Client: The target is Protein TAPETUM DETERMINANT 1: MCLAGNGKMEPNRIWGEKCSKSDIVINQGPTAPLPSGIPTYTVEIMNMCVSGCDISGIHLRCGWFSSARLINPKVFKRLRYNDCLVNDGRPLINGATISFQYANTFLYPLSVSSVICV
My starting antibody Fv, numbered sequentially along each chain, is: VH: QVQLQQSGPRLVRPSQTLSLTCAISGDSITNTEAIQSWIRQSPSRGLEWLGRTEYNTRWFDDYAVSVKSRITVNPDTSRNQFTLQLNSVTPEDTALYYCARFVFDPASGGGLKDYWGQGTLVTVSS VL: QSALTQPASVSGSPGQSITISCTGTSSYTIGGTDVSWYQQHPDKAPKVLLYELSRRPSGVSSRFSGSKSGNTASLTISGLQAEDQADYHCSSTDENDLEVFGGGTKLTVL

A model of the two together, with the target as the first chain:
């Protein structure tokens, strides 16, 4: 079953599409604060593509994301306002999880803005 | 301490280009945790965001749809300043213009600090 | 017309709590925590009061708080003081991350 080009979405793949944004699942929860008392949060980003696809070019909406704890930029970094890059744009292998921890007095809502199917 | 100093003309003729400059002291314009913005204010339209520029390995800019065809915000790293260029002005562009800078300080948990220029009242008329 | 609607004015007495609303129009949905509030005293530049819905910059009193219910964001000022008399502006971003402002609210402290 395929979605027509008239804006209706189907639960299965459109011809030529290997993946979608919904194949990337984001979870986060609080972890132990820094010694300074600044809260920390652990983020897990998972490729849950049921058809076995690898997904690259993963961009998130992240507002003005910032962290008092340094994050490896090859894992996660803000490129500009509301645009954060996961895994330096490299493919996240099917079934894999990438994770990092950030420190802020505020939990940042994170959502997938775009992906590139590999 | 970060400060923003505005400069530029107060009177501009219709169809000409409005050019305003905002000089930053106390921090580099290439601070990757900072945004530079232009915002104007008039009695009829209230506050109106015009655009921003930010640096992270390269310069990024975004402009309000209402002025996108006429606006440029230009950073100048050598002078540590950024300019507003608004082409083809009309009396509708008469307003109090502000430059602003928003810095997100990771050392304080990502807290925001905002800095504003003193404002420049620009009148567009014959 | 602004995509964000604010009352033109509100008033309160010292010590009271007041709330200023900021509502997206029928064609504008305020996303998540994407709300900022600015305070502007006469003849002065605006100053950020709250950002990311409810975060206070360093130096902003805990008397100022922000919340959102549905498509309406609210700024609450508790323990109202004379120096709170100012204009208050809300802002959010559209789907293209372009900033929009509400029309502003004049707060009078009686």
């Amino acid at each position: 079953m395929c979605l027509a080009g008239n804006g209706k979405m189907e639960p299965n793949r459109i011809w030529g599409e290997k993946c979608s944004k919904s194949d990337i699942v984001i979870n986060q929860g609080p972890t132990a604060p820094l010694p300074s008392g600044i809260p920390t949060y652990t983020v897990e980003i998972m490729n849950m593509c049921v058809s076995g696809c690898d997904i690259s070019g993963i961009h998130l909406r992240c507002g003005w994301f910032s962290s008092a704890r340094l994050i490896n930029p090859k894992v996660f970094k803000r490129l500009r306002y509301n645009d954060c890059l996961v895994n330096d744009g490299r493919p996240l292998i099917n079934g894999a999880t990438i994770s990092f921890q950030y420190a802020n007095t505020f939990l940042y809502p994170l959502s997938v803005s775009s992906v590139i199917c590999v | 301490q970060v400060q923003l100093q505005q400069s530029g003309p107060r009177l501009v003729r219709p169809s000409q280009t409005l050019s305003l400059t905002c000089a930053i002291s106390g921090d580099s314009i290439t601070n990757t945790e900072a945004i530079q913005s232009w915002i104007r204010q008039s009695p009829s339209r209230g506050l109106e965001w015009l655009g921003r520029t930010e640096y992270n390995t390269r310069w990024f800019d975004d402009y309000a749809v209402s002025v996108k065809s006429r606006i440029t915000v230009n950073p100048d790293t050598s002078r540590n300043q950024f300019t507003l260029q608004l082409n083809s002005v009309t009396p509708e562009d008469t307003a109090l213009y502000y430059c602003a800078r928003f810095v997100f300080d990771p050392a304080s948990g990502g807290g925001l600090k905002d800095y504003w220029g003193q404002g420049t009242l620009v009148t567009v008329s014959s | 017309q602004s995509a964000l609607t604010q009352p033109a004015s509100v008033s309160g007495s010292p010590g009271q709590s007041i709330t200023i609303s900021c509502t997206g129009t029928s064609s504008y949905t305020i996303g998540g925590t994407d709300v900022s509030w600015y305070q502007q005293h006469p003849d002065k530049a605006p100053k950020v009061l709250l950002y990311e819905l409810s975060r206070r910059p360093s130096g902003v009193s805990s008397r100022f708080s922000g919340s959102k219910s549905g498509n309406t964001a609210s700024l609450t000022i508790s323990g109202l003081q004379a120096e709170d008399q100012a204009d208050y502006h809300c802002s959010s971003t559209d789907e293209n991350d372009l900033e929009v402002f509400g029309g502003g609210t004049k707060l009078t402290v009686l």

Consultant: All structures and binding effects here are computed estimates, untested by experiment.

Client: How would binding shift if the binder took on VH T32G and VH P106I?

Consultant: It would probably not shift. In CDR-H1, VH T32 only grazes target R78, while glycine hydrogen-bonds to it through the backbone. In CDR-H3, isoleucine reaches target A68, where proline has no steady contact. These additions bring no clear advantage, so the starting design remains the running best.

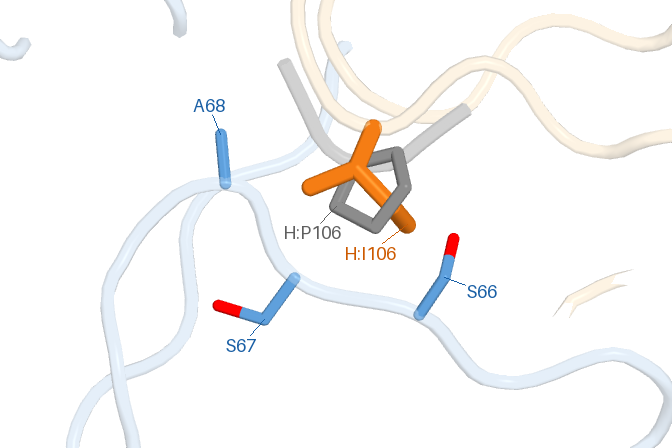
VH P106I near target S66, S67 and A68, with the old side chain gray, the new one orange and target residues blue. Only one of the repeated predictions is pictured each time, with dashes for its possible hydrogen bonds; the text goes by what most predictions agree on, which may be fewer bonds.

Client: What is the expected effect of VL D97N?

Consultant: It is expected to enhance binding greatly. This CDR-L3 aspartate rests against target N82 and hydrogen-bonds to it. Asparagine keeps a bond to N82 and adds one to the backbone of target Y81. The likely reason is that its amide can donate hydrogen bonds, which a carboxylate cannot. This mutant becomes the running best.

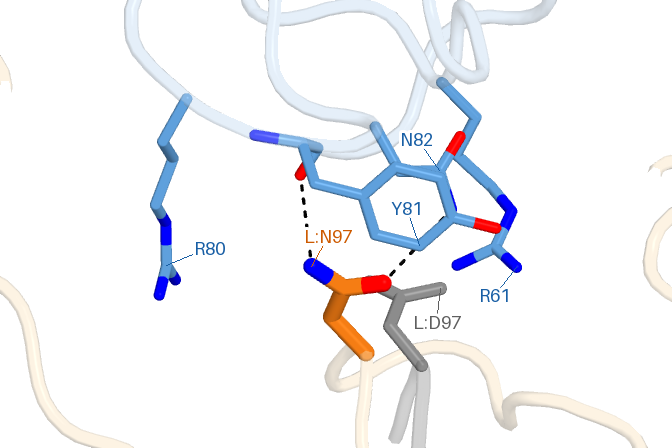
VL D97N beside target R80, Y81 and N82.

Client: Should I expect VH F60W with VH P106I to leave binding intact, or change it?

Consultant: Expect it to stay intact. In CDR-H2, VH F60 lies against target R80, and the larger tryptophan also covers L79. Isoleucine at VH 106 firms up a faint contact with target S66. Elsewhere, VH R52 no longer sits near the like-charged target R80, but VH I35 loses target Y81. Gains and losses may cancel, and neither mutation is kept.

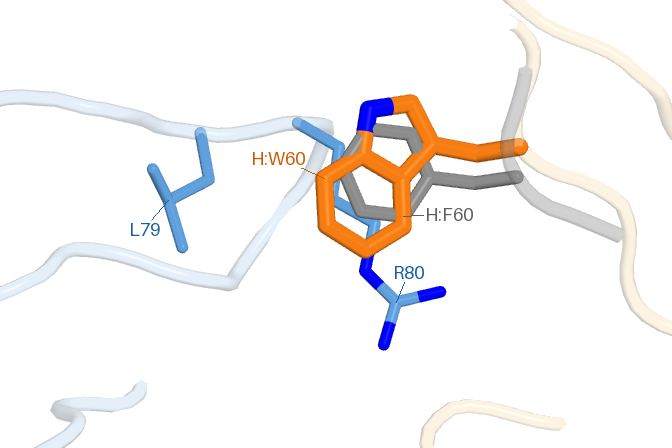
VH F60W with target L79 and R80.

Client: What would you anticipate from VH F60W paired with VL G31Y?

Consultant: A predicted improvement. Tryptophan again spans target L79 and R80, here also hydrogen-bonding to the L79 backbone, and VH R52 is again clear of R80. In CDR-L1, tyrosine lies against target R61, where glycine has no lasting contact. Since the previous tryptophan mutant is neutral, the tyrosine plausibly matters, though neither mutation appears alone. Both join the running best.

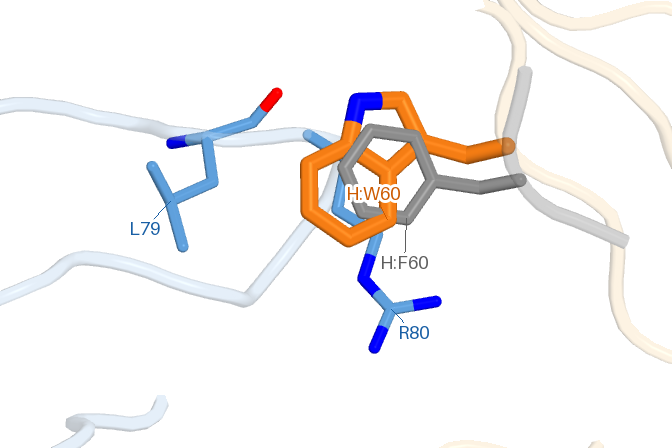
Target L79 and R80 around VH F60W.

Client: Suppose someone swapped in VH I35L and VL Y31D. Would that be an upgrade?

Consultant: No, the prediction is more of a wash. Leucine touches target W64 and Y81 just as isoleucine does. Aspartate stays against target R61, adding a salt bridge to it and a hydrogen bond to target S111, while VL T93 gains a bond to target N82. The cost of stripping water from a charged group may offset these gains. The running best stands.

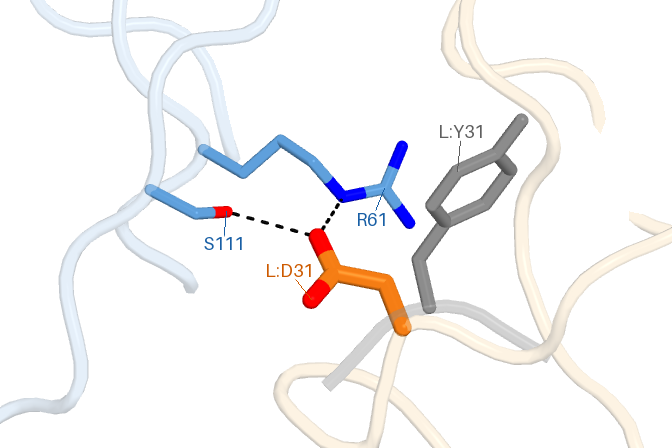
VL Y31D next to target R61 and S111.

Client: How would binding respond to VH E33F and VL G32D?

Consultant: It would probably strengthen. VH 33 trades its salt bridge with target R78 for ring packing against R78 and S66. Aspartate at VL 32 meets target P109, where glycine has no steady partner. VL R55 also gains a hydrogen bond to target Y108, while VH P106 loses S66. An aromatic face may suit that arginine as well as a charge does, but the credit cannot be divided. Both mutations carry forward.

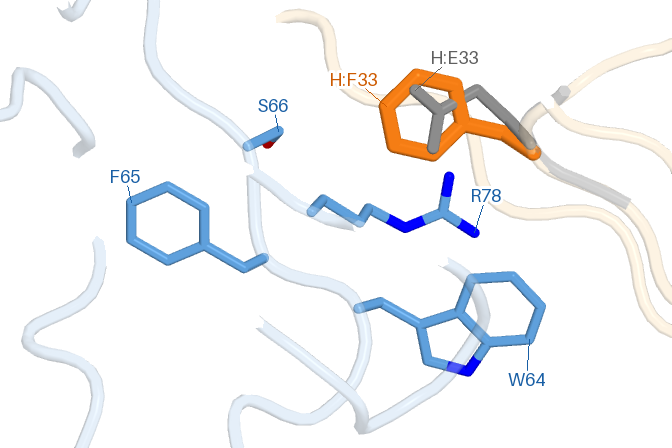
VH E33F among target W64, F65, S66 and R78.

Client: For my report, what is the expected effect of VH I35T with VL Y31W?

Consultant: They are expected to have essentially no effect. Threonine, branched like isoleucine, still touches target W64 and Y81. Tryptophan covers target R61 and S111, as tyrosine does in the running best. Both sites seem to tolerate related shapes, and neither mutation is adopted.

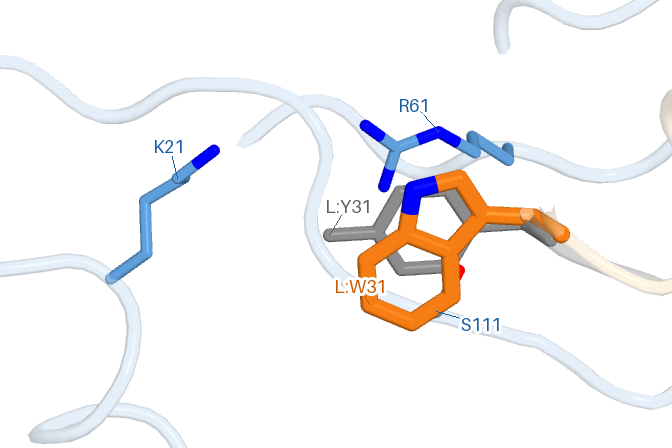
VL Y31W near target K21, R61 and S111.

Client: Would VH W60V and VL N97T leave binding intact, or change it?

Consultant: They are predicted to change it for the worse. Valine keeps target R80 but loses L79. Threonine gives up the hydrogen bonds to target N82 and the Y81 backbone, and only brushes N82. Both replacements are probably too short for these contacts, so the running best keeps VH W60 and VL N97.

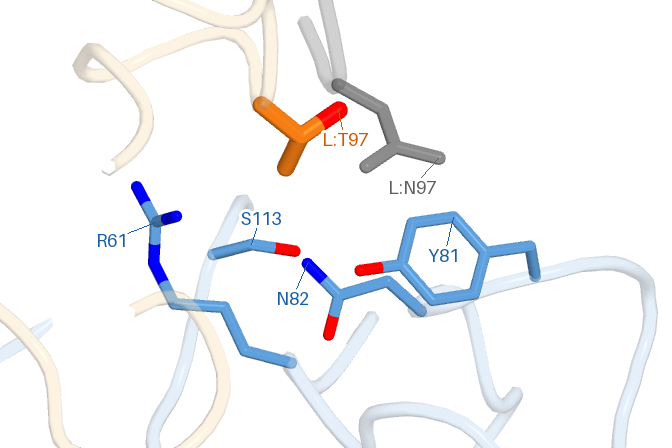
VL N97T with target R61, Y81, N82 and S113.

Client: What outcome would you anticipate for VH F104S with VL R55K?

Consultant: A large predicted decline. VH F104 presses against target W64, whereas serine merely skims W64, S66 and Y108. In CDR-L2, lysine retains arginine's packing against target F106 but lacks its hydrogen bond to Y108. VH F33 also loses target R78, and VL D32 loses target P109.

New contacts, including VH F102 against W64 and a salt bridge from VH E54 to R78, do not compensate. Poorer coverage of the target's aromatic patch is a likely cause, though either mutation could dominate. Both are dropped.

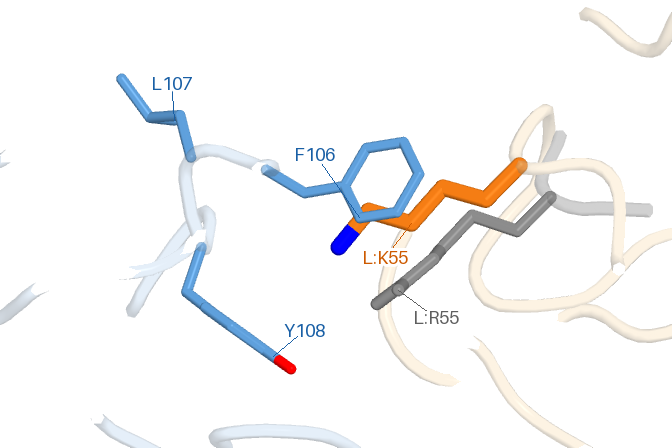
VL R55K beside target F106, L107 and Y108.

Client: Would swapping in VL D34L and VL E52M be an upgrade?

Consultant: No, probably a wash. Leucine touches target N82 but forfeits aspartate's hydrogen bond there and its salt bridge with target R61. Methionine exchanges glutamate's contact with target G63 and bond to the W64 backbone for packing against W64, F106 and Y108. The binder also settles differently, with VH E54 gaining a salt bridge to target R78 and VL R55 losing its bond to Y108. Nonpolar packing may be replacing the polar contacts. The running best is unchanged.

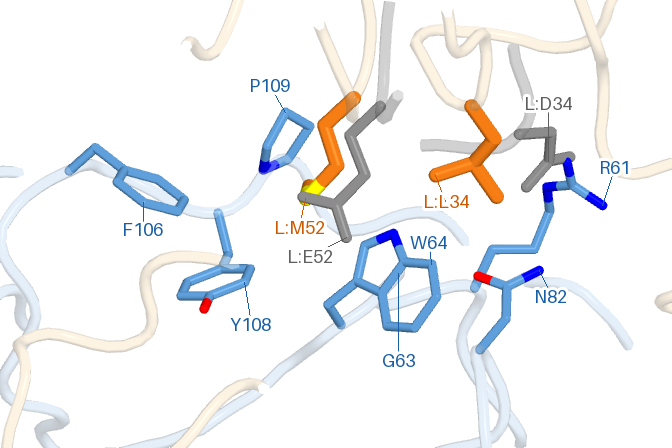
VL E52M and VL D34L amid target R61, G63, W64, N82, F106 and Y108.

Client: How would binding shift with VH F104Y and VL D32G?

Consultant: It would likely stay about the same. Tyrosine preserves the ring contact with target W64 and hydrogen-bonds to target Y108, while VL R55 loses its own bond there. Glycine gives up target P109, and VH F33 picks up W64. This hints that VL D32 is dispensable, unless the tyrosine masks its loss. Neither mutation carries forward.

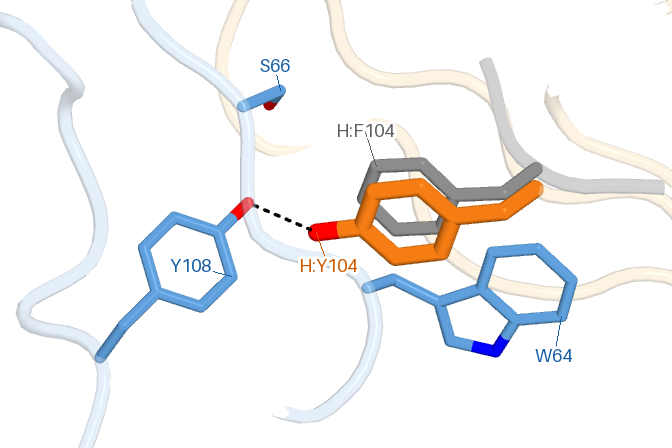
VH F104Y near target W64, S66 and Y108.

Client: In short, what should VH D61W and VH L112R do to binding?

Consultant: They are expected to diminish it. VH 61 hardly reaches target R80 with either side chain. In CDR-H3, VH L112 sits against target W64, a contact that arginine largely loses, and the bond from VL R55 to target Y108 also disappears. Removing a nonpolar neighbor of W64 plausibly hurts, though VH D61W may contribute. The running best stays.

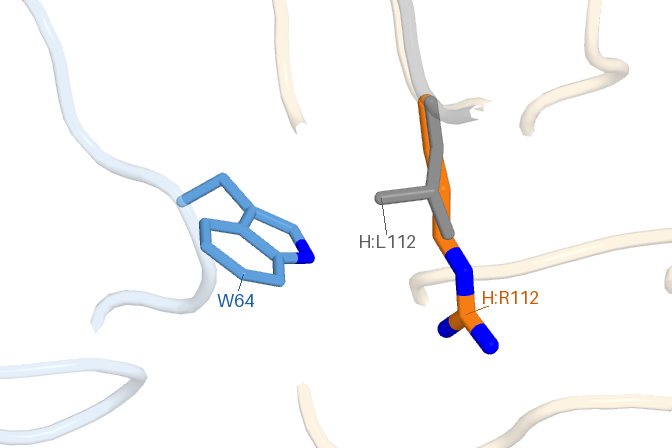
VH L112R beside target W64.

Client: Should I expect VH T32E with VL Y31D to change binding?

Consultant: Yes, for the worse, according to the prediction. VH 32 bonds to target R78 through its backbone either way, so glutamate adds no contact. Aspartate at VL 31 forms a salt bridge with target R61 but loses tyrosine's contact with S111, and VL D32 comes off target P109. VL Y31D is tolerated in an earlier pairing, so the cause could be VH T32E or repulsion from the now adjacent VL D32. This mutant is set aside.

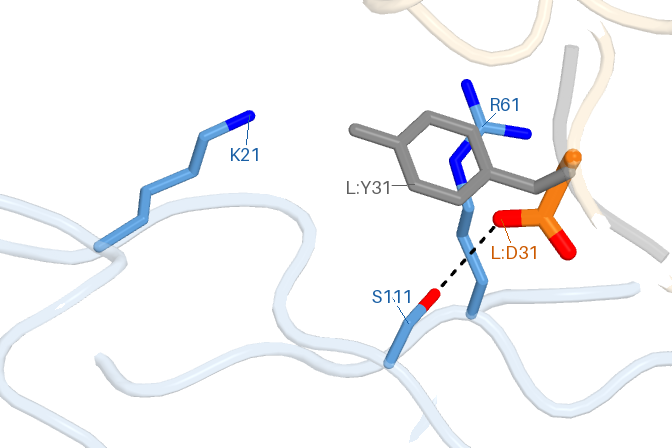
VL Y31D with target K21, R61 and S111.

Client: And what would you anticipate from VL T33N with VL E95D?

Consultant: Essentially no predicted change. Asparagine keeps threonine's packing against target C62, G63 and P109, and adds hydrogen bonds to the R61 and P109 backbones. VL E95 only grazes target R61 and S113, whereas aspartate forms salt bridges with K21 and R61. The backbones of VL T93 and VL D94 also bond to R61. The contacts do not explain the lack of benefit, and the running best holds.

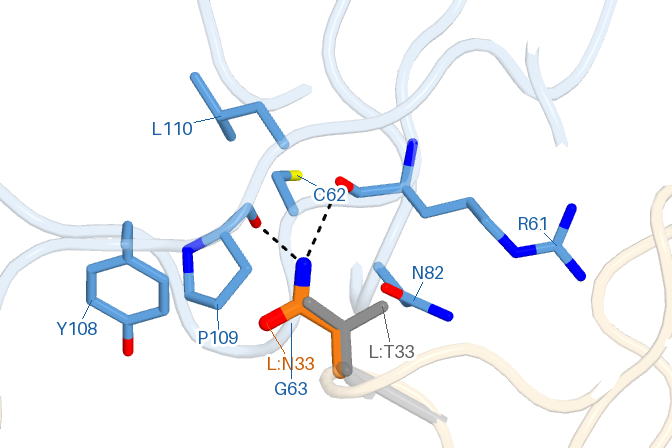
VL T33N among target R61, C62, G63 and P109.

Client: Which design is best overall?

Consultant: The one carrying VH E33F and F60W with VL G31Y, G32D and D97N. Its interface is modelled with confidence, and its predicted binding is far better than the starting design's: VH: QVQLQQSGPRLVRPSQTLSLTCAISGDSITNTFAIQSWIRQSPSRGLEWLGRTEYNTRWWDDYAVSVKSRITVNPDTSRNQFTLQLNSVTPEDTALYYCARFVFDPASGGGLKDYWGQGTLVTVSS VL: QSALTQPASVSGSPGQSITISCTGTSSYTIYDTDVSWYQQHPDKAPKVLLYELSRRPSGVSSRFSGSKSGNTASLTISGLQAEDQADYHCSSTDENNLEVFGGGTKLTVL

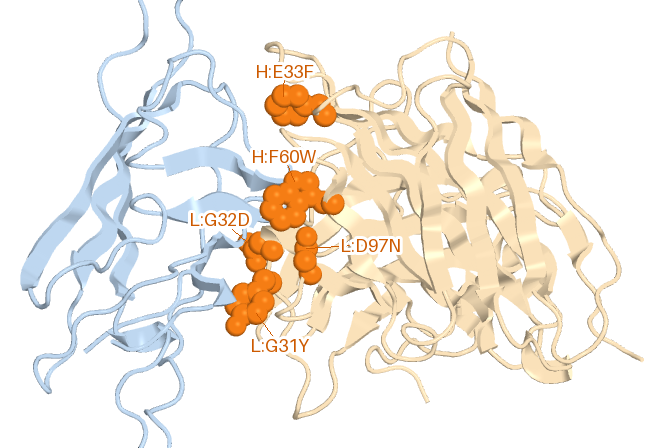
The whole final complex, with the target pale blue, the binder pale orange and side chains that differ from the start as orange spheres.

Client: What does this target want from a binder?

Consultant: The predictions most clearly favor an amide at VL 97, bonding to target N82 and the Y81 backbone. On evidence from paired mutations, they also favor aromatic rings against the target's arginines: VH 33 on R78, VH 60 on R80 and L79, and VL 31 on R61. Around target W64 they prefer a ring at VH 104 and a nonpolar residue at VH 112, with arginine at VL 55 meeting target F106 and Y108.

They argue against shrinking VH 60, VH 104 or VL 97, or putting a charge at VH 112. Extra salt bridges and hydrogen bonds do not reliably improve predicted binding, so preserving this packing comes first.